Mutating a nanobody against a Micromonospora transcriptional regulator

The target is a winged helix-turn-helix transcriptional regulator from Micromonospora.

Target sequence: MGCCCRWQHLPDRRRRPARVAGGAPPARRVPHDLPHRAVTAAPASIEEISELLRTIAHPARIRILQQLTRADACVTELSSSLQLSASHVSHQLRHLRHARLVRRYRQQGRMHYALTSVPAVSLVLDVLKHCR

Starting nanobody binder, numbered sequentially along the chain: QVQLVESGGGLVQAGGSLRLSCAASGSTGSIFRMGWYRQAPGKQRDFLAVIFSSGTTDYADSVKGRFTISRDNAKNTAYLQMNSLKVEDTAVYYCAARFESYGGRMYWGQGTQVTVSS

This is the structural model for those sequences.
């Protein structure tokens, strides 16, 4: 049952967290033109801010962010909810992960995607509240 | 280790109010996001409300104006104030939280029954 449907009844299995994330630092991809730290760690240049905004100014990415506001999700759940192909959703998630707005973690054999806690996310959330 | 404890459920007449609480224990970090969800018998679990560490909130359309989510950061607790309850609000209510310091996975509570009688 490789289901990522956290919105449905799941078998009640006690799951012990194996470990806190942060074993090995993630060898994540950061675009050369994006800040290495959170946007608010140091004053971001105008160019860095512009690139971040360019990254998130995409209808599919905004819709993904809106869904992730409400709960973490796997590609299958996002694909179904947004009526987009799985490959399309995966492609957009890569952009959002590159911008550090979204991260992923494995749980119960499935890859879940979640909003990060970087300060830029709160700005995105405010925008999403006005876009109904 | 991390446990979410829901409380405040019960039986209430239509038009009444209840306040649910979800307290997180066993955590060494801040809560990034806490949310409330519900599931009626034979139905899928529905999103109700979410609150972030920033104070930003979001609500499902079905509960806007009737339900209010809030949090007490010092207690790692979220609340759901439910007003103008309807029979259709009868369900098991769940909280869920994501902590920044625990690898970012969601933790779920066991649920609390809310029954609205006419």
């Amino acid at each position: 049952m490789g289901c990522c449907c956290r919105w449905q009844h799941l078998p009640d299995r006690r799951r012990r967290p194996a470990r806190v994330a942060g074993g090995a630092p993630p060898a994540r991809r950061v675009p050369h033109d994006l800040p290495h730290r959170a946007v608010t760690a140091a004053p971001a240049s105008i160019e860095e801010i512009s690139e971040l905004l360019r990254t998130i100014a995409h209808p599919a990415r905004i819709r993904i962010l809106q869904q992730l506001t409400r709960a973490d999700a796997c590609v299958t759940e996002l694909s179904s909810s947004l009526q987009l192909s799985a490959s399309h959703v995966s492609h957009q998630l890569r952009h959002l992960r590159h911008a550090r707005l979204v991260r992923r973690y494995r749980q119960q054999g499935r890859m879940h995607y979640a909003l990060t806690s970087v300060p830029a996310v709160s700005l995105v959330l405010d925008v999403l509240k006005h876009c109904r | 280790q991390v446990q979410l404890v829901e409380s405040g459920g019960g039986l209430v007449q239509a038009g009444g109010s209840l306040r649910l609480s979800c307290a997180a224990s066993g955590s060494t970090g801040s809560i990034f996001r806490m949310g409330w969800y519900r599931q009626a018998p034979g139905k899928q679990r529905d999103f109700l409300a979410v609150i972030f560490s920033s104070g930003t909130t979001d609500y499902a359309d079905s509960v806007k104006g009737r339900f209010t989510i809030s949090r007490d950061n010092a207690k790692n607790t979220a609340y759901l104030q439910m007003n103008s309850l309807k029979v259709e609000d009868t369900a098991v209510y769940y909280c869920a939280a994501r902590f920044e310091s625990y690898g970012g996975r969601m933790y779920w509570g066991q649920g609390t029954q809310v029954t609205v009688s006419s």

All structures and outcomes here are computed predictions about the binding interface, not measurements.

Round 1. Is F52S, in the binder's CDR2, an improvement or a regression over the starting template?

Prediction: A large regression. In the template, F52 rests against target T69, L115 and L125, while the serine variant has no reliable pose. Serine is probably too small and polar to cover this largely hydrophobic patch.

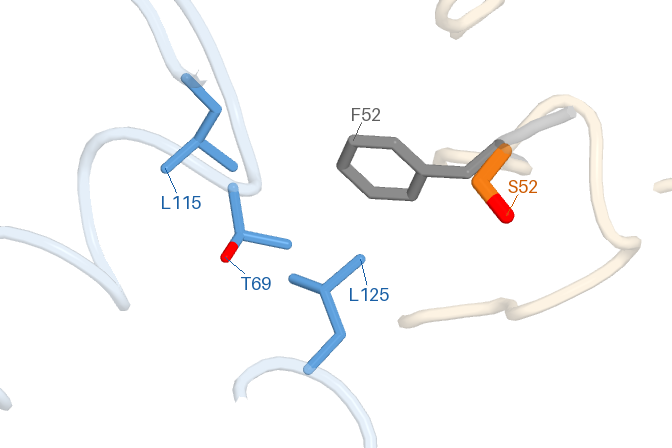
F52S laid onto the template's pose near target T69, L115 and L125, with the old side chain gray, the new one orange and target residues blue. Dashes in these pictures mark polar contacts in a single prediction; a bond that most other predictions lack is treated as absent in the text.

Round 2. Does binding drop with M106R, in the binder's CDR3?

Prediction: Yes, it drops sharply. M106 lies against target D72. Arginine could in principle pair with that acid, yet the model cannot place the variant confidently. A nearby opposite charge seems insufficient to make a side chain fit.

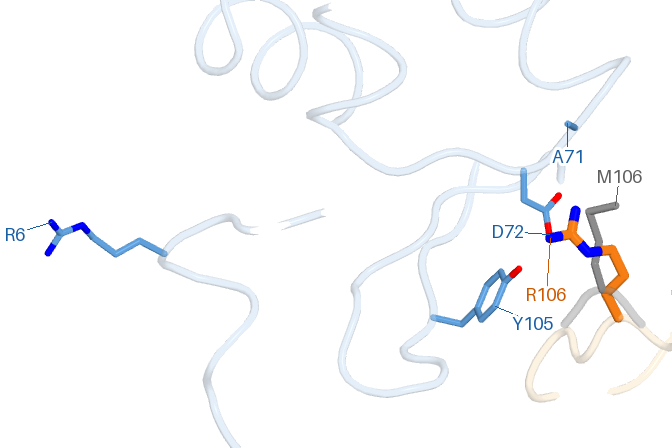
M106R with target R6, A71, D72 and Y105.

Round 3. What happens to affinity when F52Y is introduced into the binder?

Prediction: Affinity rises. Tyrosine keeps the packing on target T69 and L125, gives up L115, and adds a hydrogen bond to the T69 backbone. The pose shifts, bringing binder Y37 and M106 against target A71, and binder R105 against target Q107. The site appears to reward an aromatic ring that also carries a hydroxyl. F52Y enters the template.

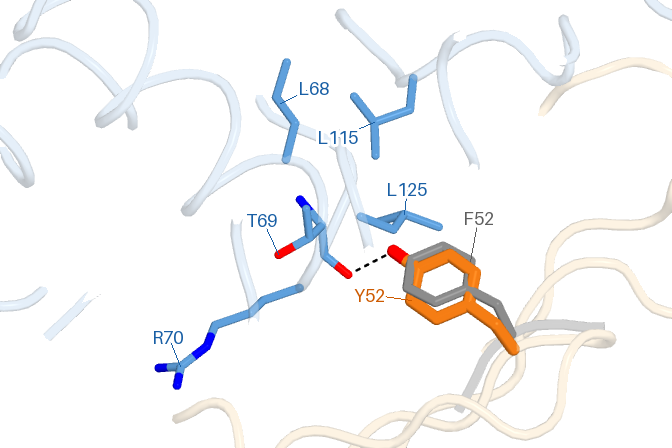
F52Y with target L68, T69, R70, L115 and L125.

Round 4. Does pairing R33Y in the binder's CDR1 with M106Y in CDR3 hurt binding?

Prediction: Yes, binding suffers badly, and no convincing pose emerges. In the template, R33 hydrogen bonds to the backbone of target L68 and forms a salt bridge with D72. Binder M106 packs on target A71 and D72, and its backbone bonds to target Y105. Lost charge pairing or the bulk of the rings could be responsible, but the two mutations cannot be separated.

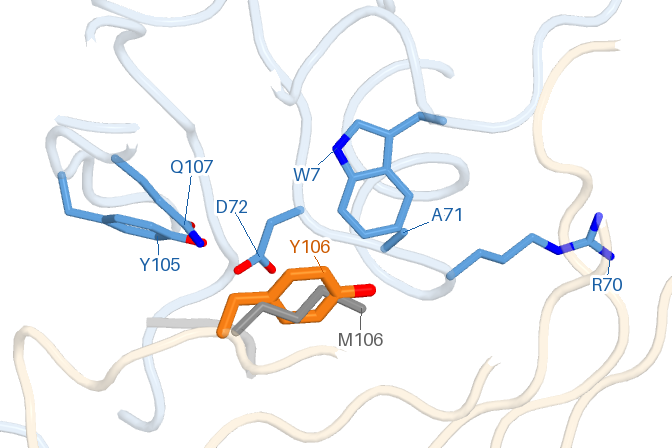
M106Y laid onto the template's pose near target R70, A71, D72 and Y105.

Round 5. Is binding better after D58H in the binder's CDR2 together with R98H in CDR3, or not?

Prediction: It is worse. Position 58 trades its salt bridge with target R70 for packing on L128 and K129, and binder Y59 loses its backbone bond to R70 as the pose moves. R98 sits near the like-charged target R103 and bonds to the L115 backbone, whereas H98 hydrogen bonds to target D72 and R103. Losing the hold on R70 may outweigh the new contacts, though neither mutation is tested alone.

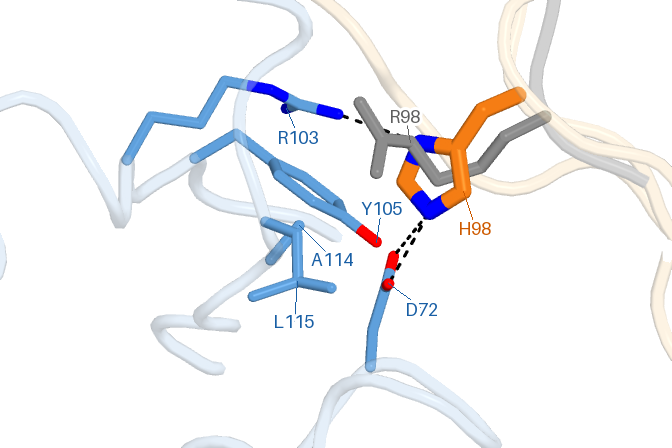
R98H with target D72, R103, Y105, A114 and L115.

Round 6. Is G103D, in the binder's CDR3, an improvement or a regression?

Prediction: A regression. The template's glycine has no stable contact, and aspartate only grazes target G23 and R103. The binder shifts, losing the bond from R98 to the target's L115 backbone, along with packing on target A71 by Y37 and on target Q107 by R105. Replacing a flexible glycine may disturb the loop for little return.

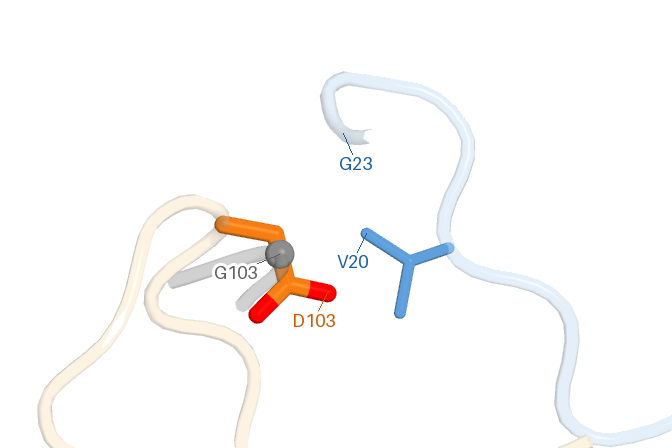
G103D near target V20 and G23, with the old binder laid onto the new pose.

Round 7. Does binding drop with the binder mutation D58N?

Prediction: Yes, it drops. The salt bridge to target R70 becomes a hydrogen bond, and the pose shifts. Asparagine is about the size of aspartate but neutral, which suggests that the negative charge itself matters here.

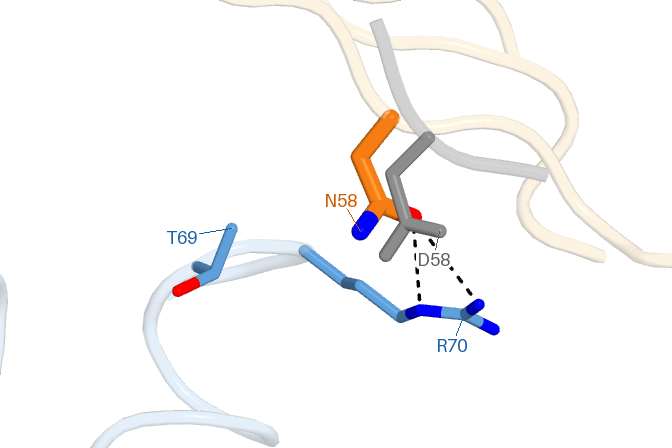
D58N with target T69 and R70.

Round 8. What happens to affinity with R105L, in the binder's CDR3?

Prediction: Affinity falls. Arginine lies along target Y105 and Q107, both strand residues. Leucine, in a shifted pose, retains only Y105. The longer side chain with its polar tip probably suits this stretch better.

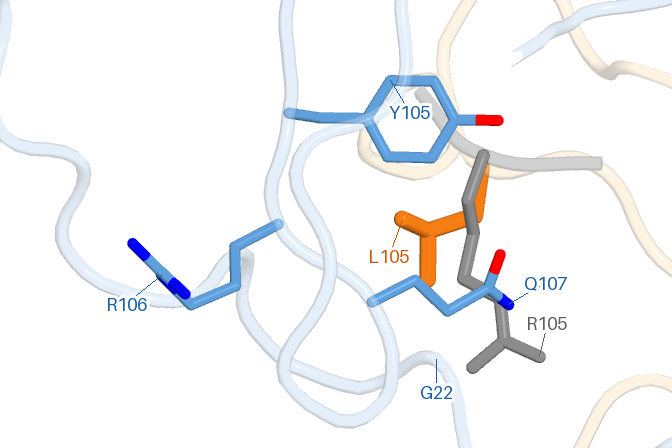
R105L near target Y105, R106 and Q107, with the old binder laid onto the new pose.

Round 9. Does V50M, in the binder's CDR2, hurt binding?

Prediction: Yes, severely. Valine only brushes target T69, yet with methionine the complex has no dependable pose. So light a contact does not explain the loss, although a longer side chain might crowd the neighbors that hold target T69 and R70.

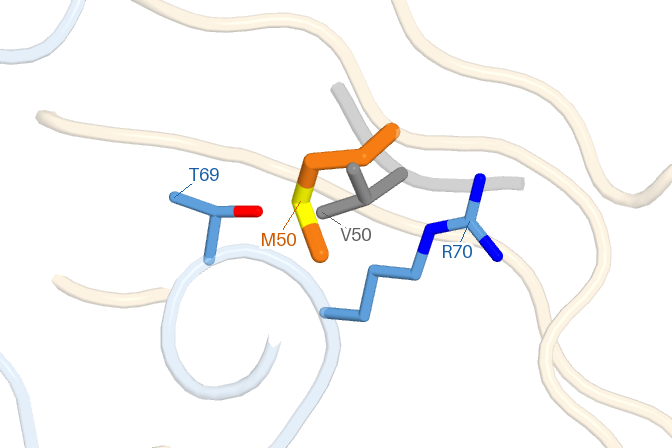
V50M with target T69 and R70.

Round 10. Is binding better after S54N in the binder's CDR2 together with G103D, or not?

Prediction: Better, yes. Neither original residue has a lasting contact. N54 packs on target V118 and hydrogen bonds to S122, while binder D103 merely skims target R28 and H36. In the shifted pose, binder R105 exchanges its packing on target Q107 for a bond to the backbone of target R106. Since G103D alone does worse on this same template, S54N likely supplies the gain, perhaps through its longer reach, though it may depend on the pairing. Both mutations enter the template.

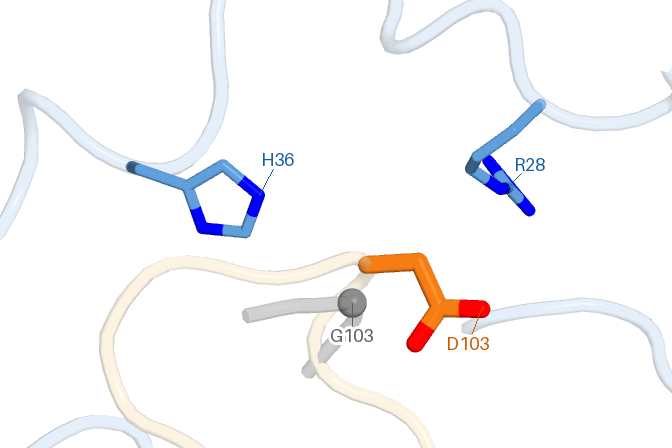
G103D with target R28 and H36.

Round 11. Is G104S, in the binder's CDR3, an improvement or a regression?

Prediction: Neither; it performs on par. Serine keeps glycine's backbone bond to target R103 and adds a second hydrogen bond to it. As the pose adjusts, binder R98 gains a salt bridge with target D72, and the binder's M106 backbone bonds to target Q107. The extra contacts bring no clear benefit, and G104 stays.

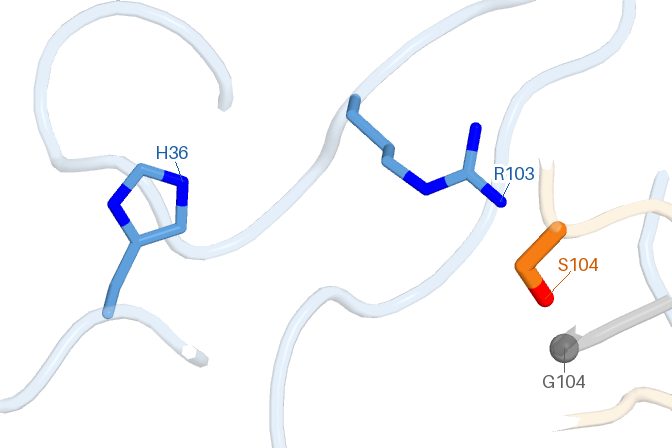
G104S with target H36 and R103.

Round 12. Does binding drop with T28S, in the binder's CDR1?

Prediction: No, it holds steady. The pose shifts, but neither threonine nor serine touches the target consistently, so losing a methyl group here plausibly costs little. The template keeps T28.

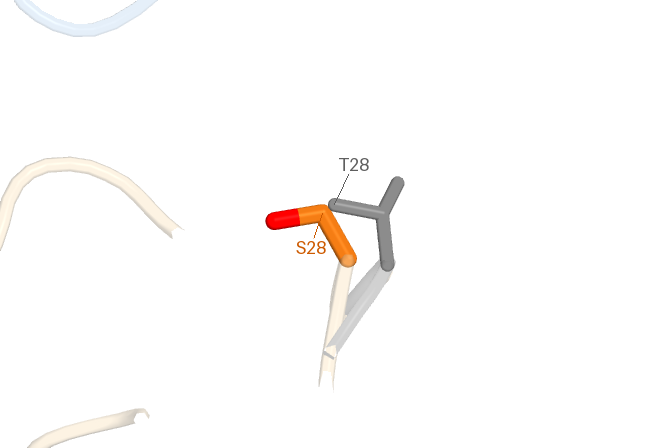
T28S, with the old binder laid onto the new pose and no target residue close enough to be drawn.

Round 13. What happens to affinity when the binder receives F32I in CDR1 along with D58H?

Prediction: Affinity falls steeply, and the binder cannot be placed with confidence. The template's F32 packs on target S117 and V118, and D58 pairs with target R70. This variant removes both the ring and the charge. The result agrees with the earlier losses at position 58, but leaves the effect of F32I itself unknown.

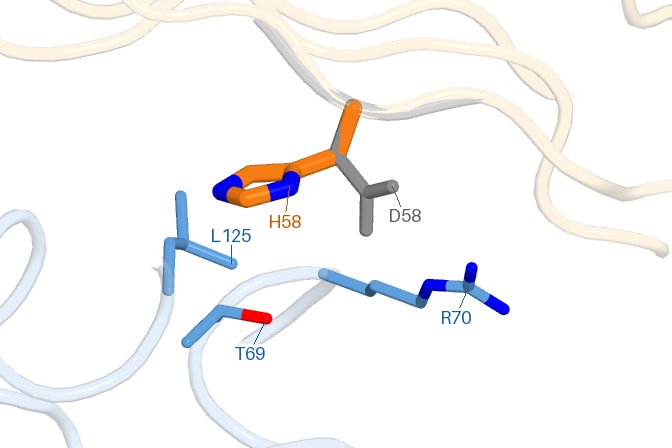
D58H laid onto the template's pose near target T69, R70 and L125.

Round 14. Does the binder mutation R98K hurt binding?

Prediction: Yes, binding suffers greatly. Lysine forms a salt bridge with target D72 but gives up arginine's bond to the L115 backbone. The pose moves, and binder M106 loses its backbone bond to target Y105. Those losses may outweigh the new charge pair, though they do not fully account for so large a drop.

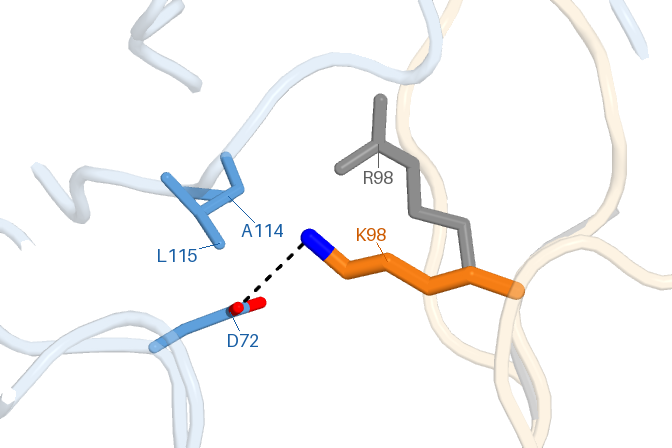
R98K near target D72, A114 and L115, with the old binder laid onto the new pose.

Round 15. Is binding better after the binder mutation R98N, or not?

Prediction: Better, yes. Asparagine hydrogen bonds to target D72 and removes the positive charge beside target R103. With the shift in pose, binder F32 packs on target T116, and binder R33 gains packing on target A71 and a bond to the T69 backbone. The bond to target L115 is lost here too, so it seems dispensable. Lysine and histidine also reach D72, so the advantage may lie in a short, neutral side chain that lets its neighbors settle. R98N enters the template.

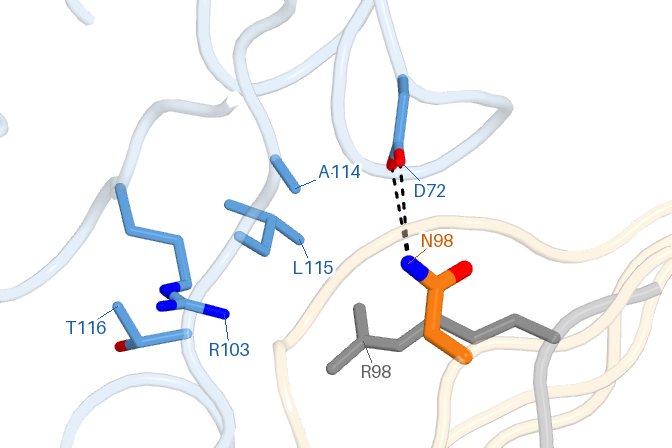
R98N with target D72, R103, A114, L115 and T116.

The best design overall carries F52Y, S54N, R98N and G103D. It has a confidently modelled interface and is predicted to bind far better than the starting nanobody.

Final sequence: QVQLVESGGGLVQAGGSLRLSCAASGSTGSIFRMGWYRQAPGKQRDFLAVIYSNGTTDYADSVKGRFTISRDNAKNTAYLQMNSLKVEDTAVYYCAANFESYDGRMYWGQGTQVTVSS

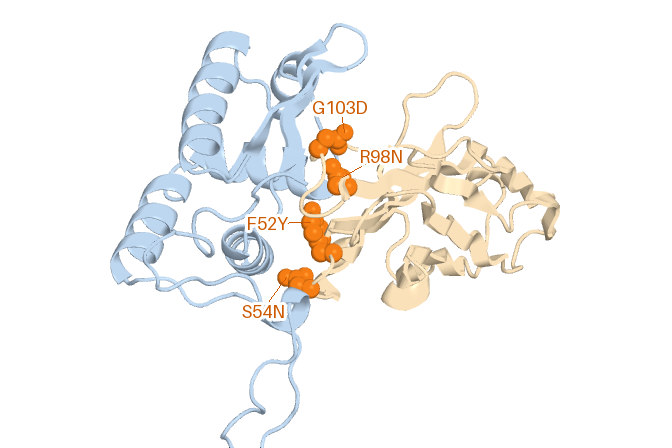
The whole final complex, with the target pale blue, the binder pale orange and the side chains that differ from the start as orange spheres.

What does this target want from a binder? The predictions favor a close hold on target L68 through D72. Binder position 52 does best with tyrosine, covering target T69 and L125 and bonding to the T69 backbone. Position 58 favors an acid facing target R70, which binder Y37, F47 and Y59 also contact. At 98, short, neutral asparagine does best against target D72, and binder R33 supplies the salt bridge to that residue.

Around this core, the predictions favor keeping the binder's flexible M106 against target A71 and D72, and its long R105 along target Y105. Binder F32 covers target T116 and S117, though neither F32 nor R33 is mutated alone. Binder N54 and D103 are supported only as a pair, and the N54 contacts do not persist in the final model. Binder positions 28 and 104 tolerate serine without gain.

The binder mutations to avoid, by these predictions, are serine at 52, methionine at 50, loss of the charge at 58, lysine at 98, leucine at 105, arginine at 106, and aspartate at 103 on its own. An added hydrogen bond or salt bridge does not by itself ensure better predicted binding.